Target, a translation initiation factor from Cyanophyceae (possibly a single domain of it): MTKNRVVYREFGAPDEDDQTQNEVELPPHQQNVRIQVTRRGRGGKTVTEVTGFQTTTEVLAKLTKQLKNQCGAGGTAKEQAIEIQGDCSQKILQFLVGLGYKAKISGK

Starting binder, a nanobody (VHH): QVQLVESGGGLVQPRGSLRLSCAASGFTEPILRMSWYRQAPGKEREMVSTINTVVGYTNYSDSVKGRFTISRDNAKNTVYLHMNSLKPEDTAVYYCNAKTMNSSPWGQGTQVTVSS

Folding the sequences together gives this model.
């Protein structure tokens, strides 16, 4: 009987092309996550940056969606980082620690 | 009204299997982790297994690794503990715990007894 060739899987990249090569995934408690409020973006608006992840693009996207919901704010995933509009550092800390991450807020 | 209801406990022979369930209801905050703990008579309550609800990471105590499997229905706030190769030392009351940003409620427990 034939090998079932999944042409779409080979023709299109397996998942998301640009970020799928980063398939590292450490347990949450082994990721030293830092939360920092800074002035970024157009107009110098306040943003909360979350860095230090060592996880997959898929997981980072899920975390971003949840953090946007918890903060009621816009945000985006970046290379092993998440950016949330405004100062949401305390809620982000509680959320990530609740998930088991080793997170802390960095002073500026 | 926050509630965690465990079920599936009972009497089982060594090397037998059981499946525990924990149904969560009444939560107004997202549940971030769901866990199974157990407590044998005269001992402290100990972690058995935990599952992260967002990233799906699971963790097991050394005493149950390879024998127990935790799983969760993503559409429901229900967690399962599939217990295989049961031993007399697994005899305990098994408790469900849920962790939110602001709370960490417990269920009332379900008895598991492994007899020879």
């Amino acid at each position: 009987m034939t090998k079932n060739r999944v042409v779409y899987r080979e023709f299109g990249a397996p998942d998301e092309d640009d970020q799928t090569q980063n398939e590292v995934e450490l347990p949450p408690h082994q990721q030293n996550v830092r939360i920092q409020v800074t002035r970024r973006g157009r107009g110098g608006k306040t943003v909360t940056e979350v860095t230090g992840f060592q996880t997959t693009t898929e997981v980072l996207a899920k975390l971003t969606k949840q953090l946007k919901n918890q903060c009621g704010a816009g945000g985006t995933a970046k290379e092993q980082a998440i950016e949330i509009q405004g100062d949401c550092s305390q809620k982000i800390l509680q959320f990530l620690v609740g998930l088991g991450y080793k997170a802390k807020i960095s002073g500026k | 009204q926050v509630q965690l209801v465990e079920s599936g406990g009972g009497l089982v022979q060594p090397r037998g299997s059981l499946r525990l369930s924990c149904a969560a209801s009444g939560f107004t905050e997202p549940i971030l982790r769901m866990s199974w703990y157990r407590q044998a008579p005269g001992k402290e309550r100990e972690m058995v297994s935990t599952i992260n609800t967002v990233v799906g990471y699971t963790n097991y105590s050394d005493s149950v690794k390879g024998r127990f499997t935790i799983s969760r229905d993503n559409a429901k706030n229900t967690v399962y503990l599939h217990m295989n190769s049961l031993k007399p030392e697994d005899t305990a009351v098994y408790y469900c715990n849920a962790k939110t940003m602001n709370s960490s409620p417990w269920g009332q427990g379900t008895q598991v007894t492994v007899s020879s």

The site was a mainly helical surface of the target, including Val59, Leu63 and Gln66 in one stretch and Lys91, Gln94, Phe95, Gly98 and Leu99 in another, with Pro27 and Pro28 alongside. The starting nanobody met it with all three CDR loops. Residues are numbered sequentially along each chain, not by an antibody scheme. All structures and binding outcomes here were computed, not measured.

The first candidate changed methionine 101 to leucine in CDR3 and was predicted to bind far worse than the starting design. Met101 had lain against the target's Lys91, Gln94 and Phe95. With leucine, the binder could not be placed reliably, so there were no new contacts to interpret.

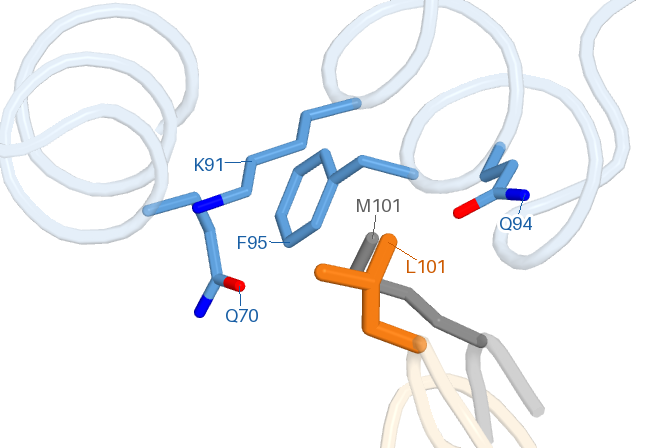
Methionine 101 to leucine near the target's Lys91, Gln94 and Phe95, with the old side chain in gray, the new one in orange and target residues in blue. These views use one predicted model apiece and draw its polar contacts as dashes; the discussion ignores those that don't recur across predictions.

With methionine 101 to proline, predicted affinity decreased. Proline only grazed the target's Gln94, and a new hydrogen bond from the binder's Asn102 to that residue did not compensate. The compact ring probably lacked the reach to cover Phe95 and Lys91.

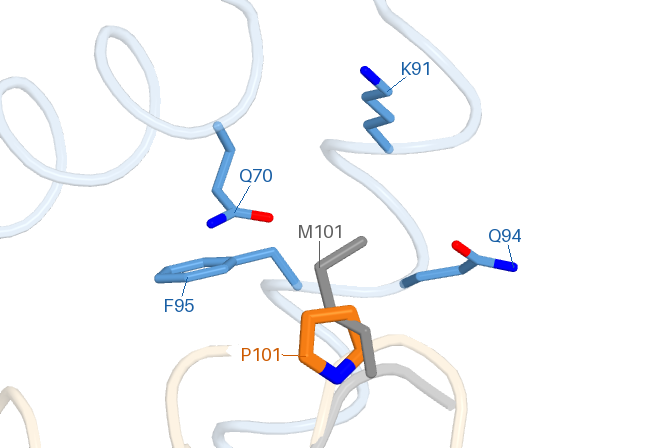
Methionine 101 to proline, with the target's Lys91, Gln94 and Phe95.

Changing proline 30 to isoleucine in CDR1 gave a candidate predicted to bind better. Proline had only brushed the target's Gln70, whereas isoleucine settled against Gln66. Glutamine has a nonpolar stem beneath its amide, which may have offered the branched side chain a useful surface. This candidate became the current lead.

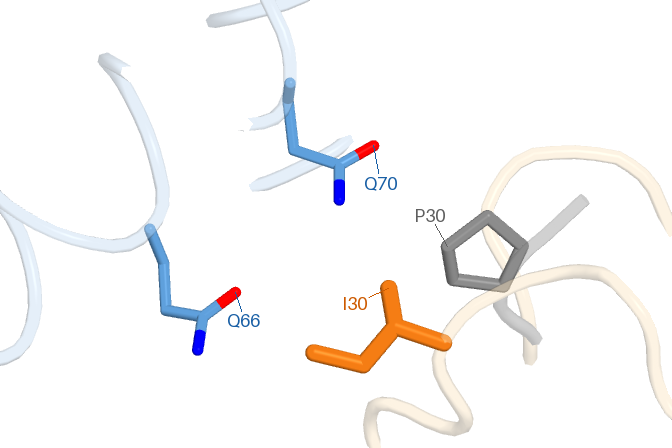
Proline 30 to isoleucine, with the target's Gln66 and Gln70.

Tyrosine 57 to leucine, in CDR2, was expected to yield a much weaker binder than the current lead. The tyrosine had rested against the target's Tyr8, Pro27 and Pro28. Leucine kept only Pro28, and the binder shifted on the target. Aromatic rings stack well with prolines, and a shorter aliphatic group apparently could not cover the same area.

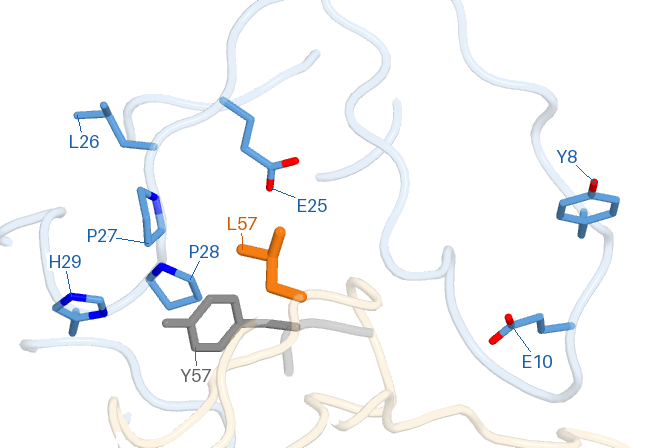
Tyrosine 57 to leucine, with the target's Tyr8, Pro27 and Pro28.

Methionine 101 to leucine, now made alongside Ile30, was predicted to bind worse. This time the complex could be interpreted: leucine retained the target's Gln94 and Phe95 but lost Lys91. The two side chains are similarly hydrophobic, so methionine's longer, unbranched shape may have been what suited this surface.

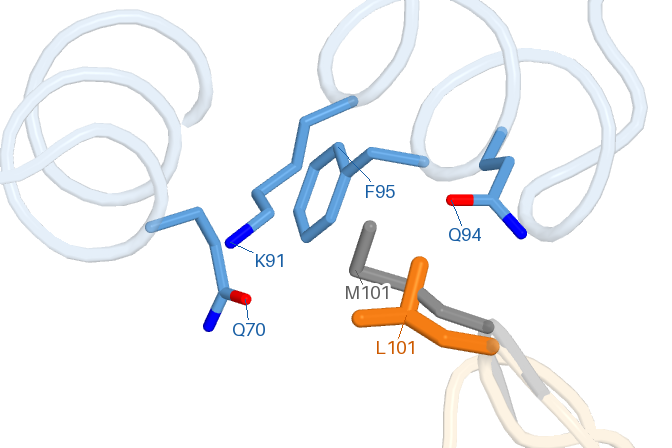
Methionine 101 to leucine, with the target's Gln70, Lys91, Gln94 and Phe95.

Predicted affinity decreased with tyrosine 57 to methionine. The flexible chain ran along the target's Glu25, Leu26, Pro27 and Pro28 but gave up Tyr8, while the binder's Val55 lost the target's Leu63. Spreading along this stretch did not seem to make up for the missing ring and the loosened helix contact.

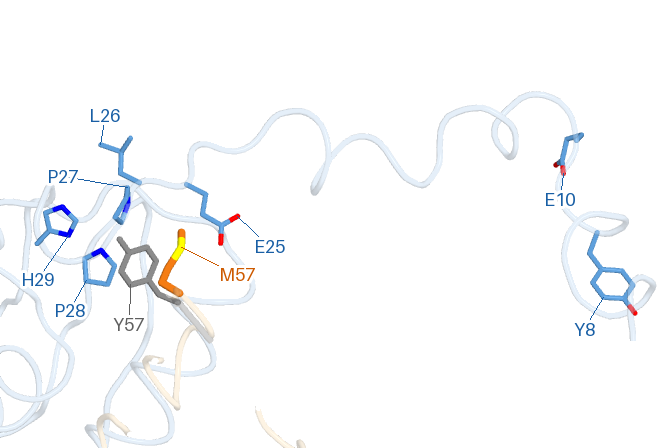
Tyrosine 57 to methionine, with the target's Tyr8 and Glu25 through Pro28.

Asparagine 59 to leucine, also in CDR2, left predicted affinity essentially unchanged. The asparagine had no consistent partner on the target. Leucine made only glancing contact with the target's His29, which the binder's Tyr57 now also met. The position appeared peripheral, and the substitution was not kept.

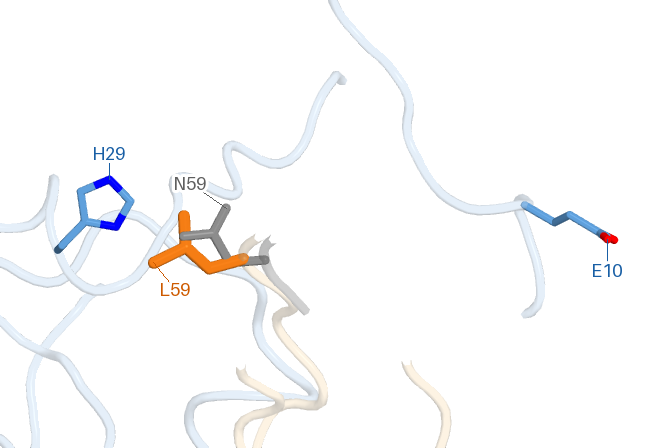
Asparagine 59 to leucine, with the target's Glu10 and His29.

The candidate carrying methionine 101 to glutamine was expected to be a far weaker binder. No reliable bound arrangement emerged. Glutamine is nearly as long as methionine but ends in a polar amide, which suggested that the spot beside the target's Phe95 called for nonpolar character as well as reach.

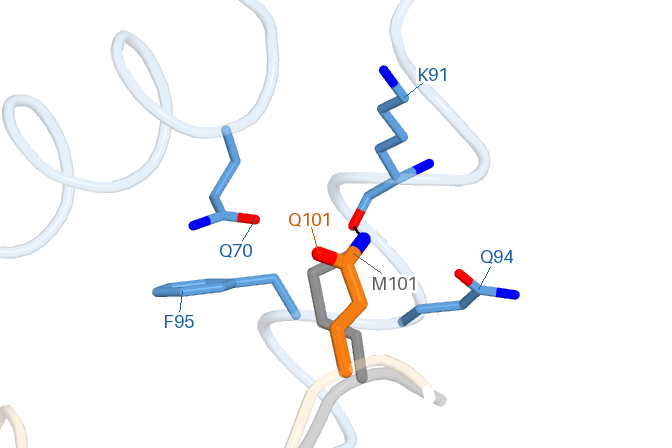
Methionine 101 to glutamine, with the target's Lys91, Gln94 and Phe95.

For leucine 32 to isoleucine in CDR1, predicted affinity decreased sharply. Leu32 had fitted against the target's Phe95, Gly98 and Leu99. Isoleucine lost Leu99, and a new hydrogen bond between the backbone of the binder's Met101 and the target's Gln94 did not offset that. The two residues are isomers, so moving the branch closer to the backbone probably spoiled a close fit.

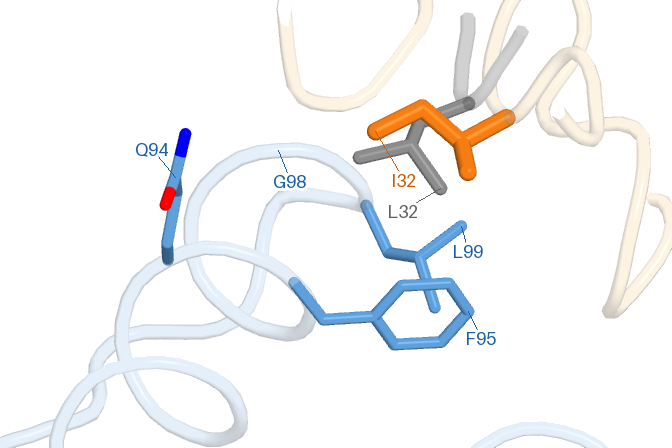
Leucine 32 to isoleucine, with the target's Phe95, Gly98 and Leu99.

Isoleucine 30 to arginine was predicted to bind worse. Where isoleucine had sat firmly against the target's Gln66, arginine hardly met it. The long, charged side chain found no salt bridge and was presumably a poor replacement for compact nonpolar bulk.

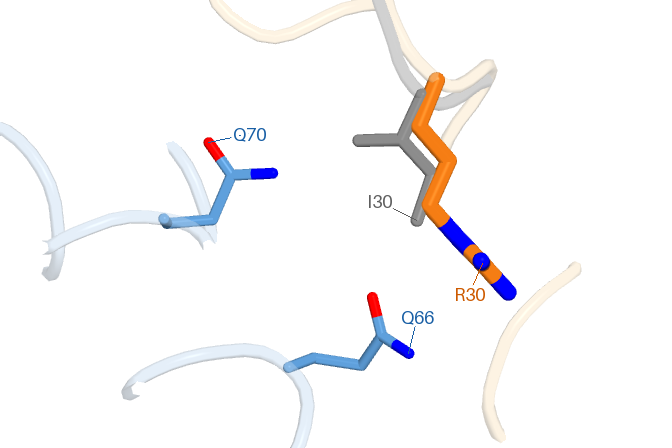
Isoleucine 30 to arginine, with the target's Gln66 and Gln70.

Arginine 33 to isoleucine, in CDR1, produced what was expected to be a stronger binder. Arginine had hydrogen-bonded to the backbone of the target's Gly98 and leaned against Leu99. Isoleucine gave up the bond but stayed against Leu99. The binder's Met101 gained a backbone hydrogen bond to the target's Gln94 and let go of Lys91, showing that this lysine contact was dispensable. A nonpolar neighbor for Leu99 may have spared the cost of partly burying a charge. The current lead now carried Ile30 and Ile33.

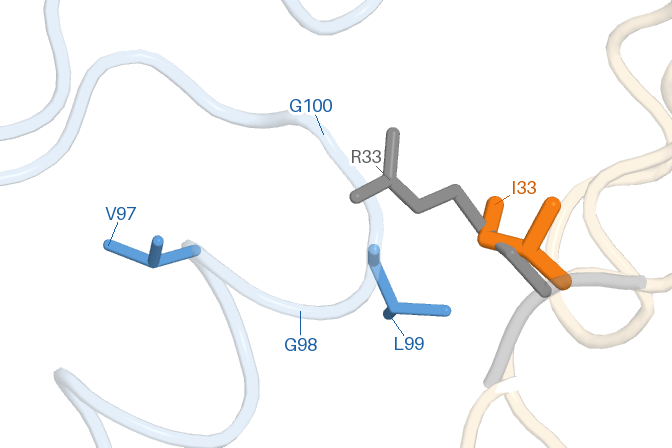
Arginine 33 to isoleucine, with the target's Gly98 and Leu99.

With leucine 32 to phenylalanine, the nanobody was predicted to bind much worse. The ring met the same target residues as leucine, Phe95, Gly98 and Leu99, and the binder's Ile30 also reached Phe95. However, the binder's Ile33 lost Leu99, its Lys99 lost Gly98, and its Met101 lost the hydrogen bond to Gln94. The larger ring probably pushed its neighbors off the helix, so this position seemed sensitive to size as well as branching.

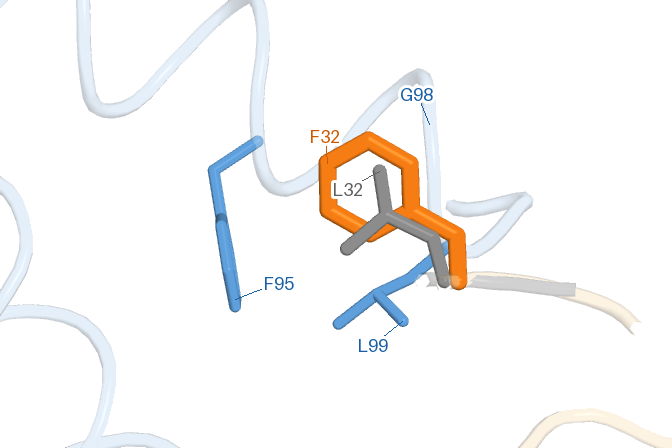
Leucine 32 to phenylalanine, with the target's Phe95, Gly98 and Leu99.

Valine 55 to glutamate, in CDR2, decreased predicted affinity. Valine had nestled against the target's Val59 and Leu63. Glutamate kept Val59, traded Leu63 for Pro28 and Tyr101, and hydrogen-bonded to that tyrosine, but it also came close to the target's Glu25. Repulsion between the like charges plausibly outweighed these gains, even though the binder's Ile30 and Val54 picked up the target's Phe95 and Leu63, respectively.

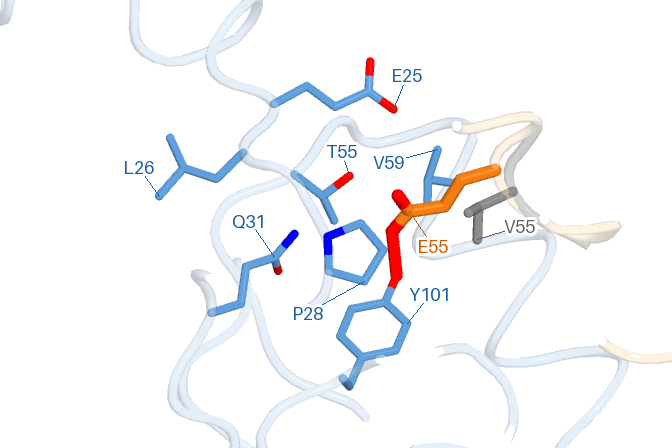
Valine 55 to glutamate, with the target's Glu25, Pro28, Val59 and Tyr101.

A far weaker binder was expected from asparagine 52 to lysine in CDR2. The asparagine had hydrogen-bonded to the backbone of the target's Leu99. The lysine variant gave no trustworthy complex, so the cause remained uncertain, though a long, charged side chain may have been hard to accommodate where a small amide had fitted.

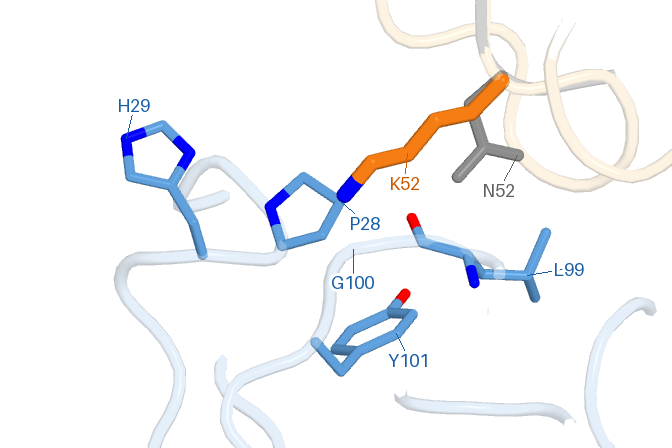
Asparagine 52 to lysine, with the variant laid onto the earlier design's pose near the target's Leu99, Gly100 and Tyr101.

Predicted affinity increased with tyrosine 57 to arginine. In the current lead, the tyrosine had lain against the target's Pro27, Pro28 and His29. Arginine instead formed a salt bridge with Glu25. The binder's Val54 gained the target's Leu63 and Phe95, and the backbone of its Val55 hydrogen-bonded to the target's Lys62. The hydrogen bonds from the binder's Asn52 and Met101 disappeared. The charge pair and the closer seating of CDR2 on the helices probably outweighed those losses, and Arg57 joined Ile30 and Ile33 in the current lead.

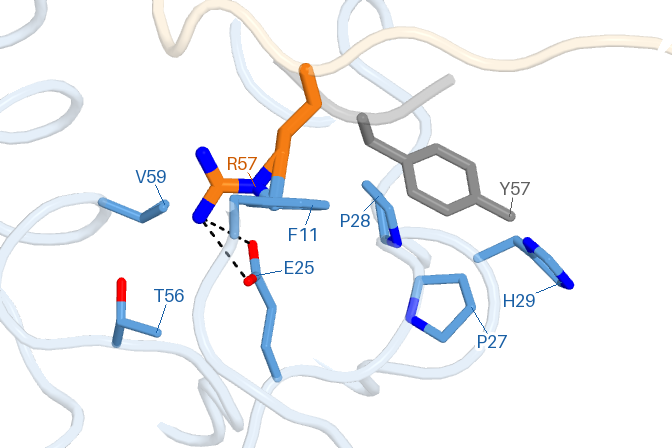
Tyrosine 57 to arginine, with the target's Glu25, Pro27, Pro28 and His29.

Arginine 57 to methionine was predicted to bind worse. Methionine reached the target's Glu25 and Pro27 but could not form a salt bridge. The binder's Asn52 regained its hydrogen bond, and CDR2 made new contacts with the target's Lys62 and Tyr101. Meanwhile the binder's Val54 lost Gln66 and Phe95, and its Val55 lost the backbone bond to Lys62. Length without a positive charge appeared insufficient to hold the loop in the same place.

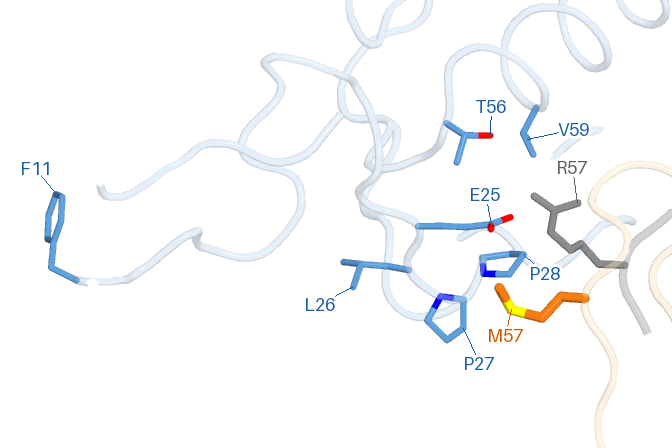
Arginine 57 to methionine, with the target's Glu25, Pro27 and Pro28.

Arginine 57 to valine brought a large decrease in predicted affinity. The salt bridge gave way to contact with the target's Pro28 alone. The binder's Val54 lost Phe95 and its Val55 came away from Lys62, and the return of the Asn52 and Met101 hydrogen bonds did not rescue it. Like leucine earlier, valine seemed to offer neither the reach nor the chemistry for this part of the target.

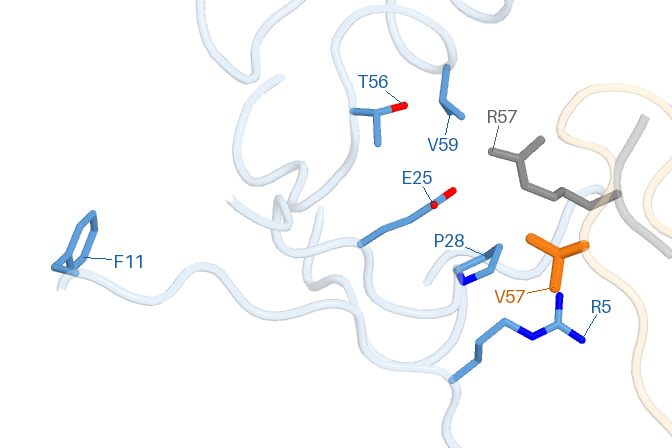
Arginine 57 to valine, with the target's Glu25 and Pro28.

The nanobody with valine 54 to threonine, in CDR2, was expected to be a much weaker binder. Val54 had sat among the target's Leu63, Gln66, Phe95 and Leu99. The variant was modelled in a different orientation, with threonine against the target's Thr51. Threonine has nearly valine's shape but replaces a methyl with a hydroxyl, which was likely unwelcome in so hydrophobic a patch.

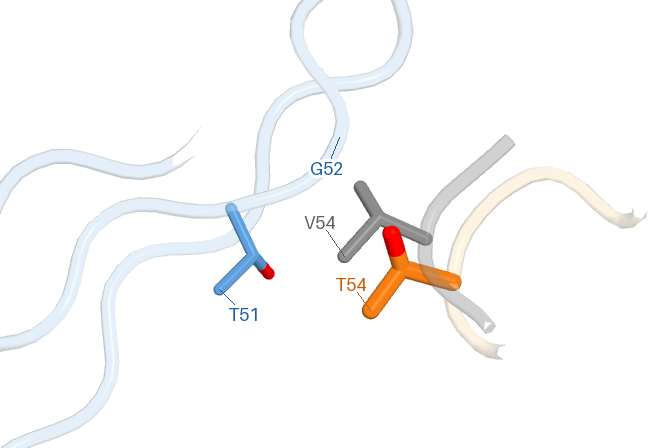
Valine 54 to threonine, with the old binder laid onto the new pose near the target's Thr51 and Gly52.

Shortening isoleucine 30 to valine gave a candidate predicted to bind far worse. Valine only skimmed the target's Gln66 and Gln70, and the binder's Val54 lost the target's Leu63, although its Arg57 lay closer against Glu25. As with proline and arginine, light contact with Gln66 or its neighbor seemed no substitute for isoleucine's fit. The contacts did not fully explain so large an effect from one carbon.

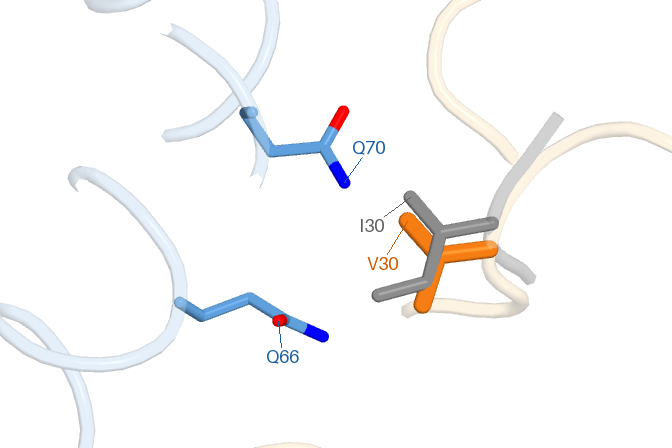
Isoleucine 30 to valine, with the target's Gln66 and Gln70.

The best design overall combined proline 30 to isoleucine, arginine 33 to isoleucine and tyrosine 57 to arginine. It was predicted to bind far better than the starting nanobody, and its interface was modelled with confidence.

Final binder: QVQLVESGGGLVQPRGSLRLSCAASGFTEIILIMSWYRQAPGKEREMVSTINTVVGRTNYSDSVKGRFTISRDNAKNTVYLHMNSLKPEDTAVYYCNAKTMNSSPWGQGTQVTVSS

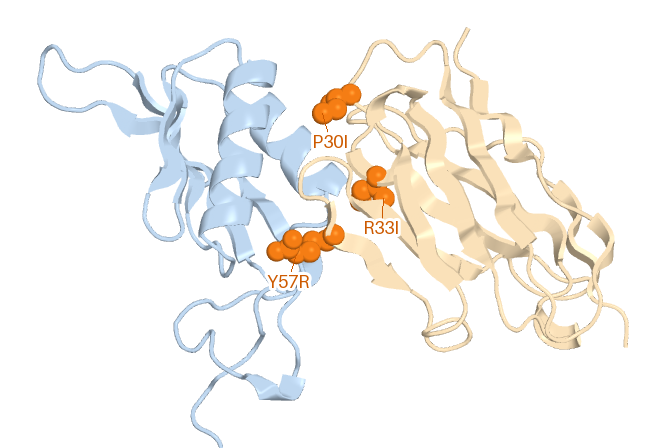
The whole final complex, with the target in pale blue, the binder in pale orange and the side chains that differ from the start as orange spheres.

Taken together, the predictions favored closely fitted nonpolar side chains on the target's helices, with a charge pair beside them. The binder's Leu32 covered the target's Phe95, Gly98 and Leu99, and its Val54 filled the patch among Leu63, Gln66, Phe95 and Leu99. Isoleucine was preferred at binder position 30, against Gln66, and at 33, against Leu99. In CDR3, the long, flexible, nonpolar Met101 suited the target's Gln94 and Phe95, while the binder's untested Lys99 lay against Gly98. The binder's Val55 met the target's Val59, Lys62 and Leu63, with a backbone hydrogen bond to Lys62, and arginine at 57 supplied a positive partner for the target's Glu25.

The predictions disfavored altered branching or extra bulk at binder position 32, a smaller or charged residue at 30, a hydroxyl at 54, and shorter or polar replacements at 101. They also went against lysine at 52, a negative charge at 55 near the target's Glu25, and aliphatic side chains at 57. Added hydrogen bonds did not rescue candidates that lost their nonpolar fit.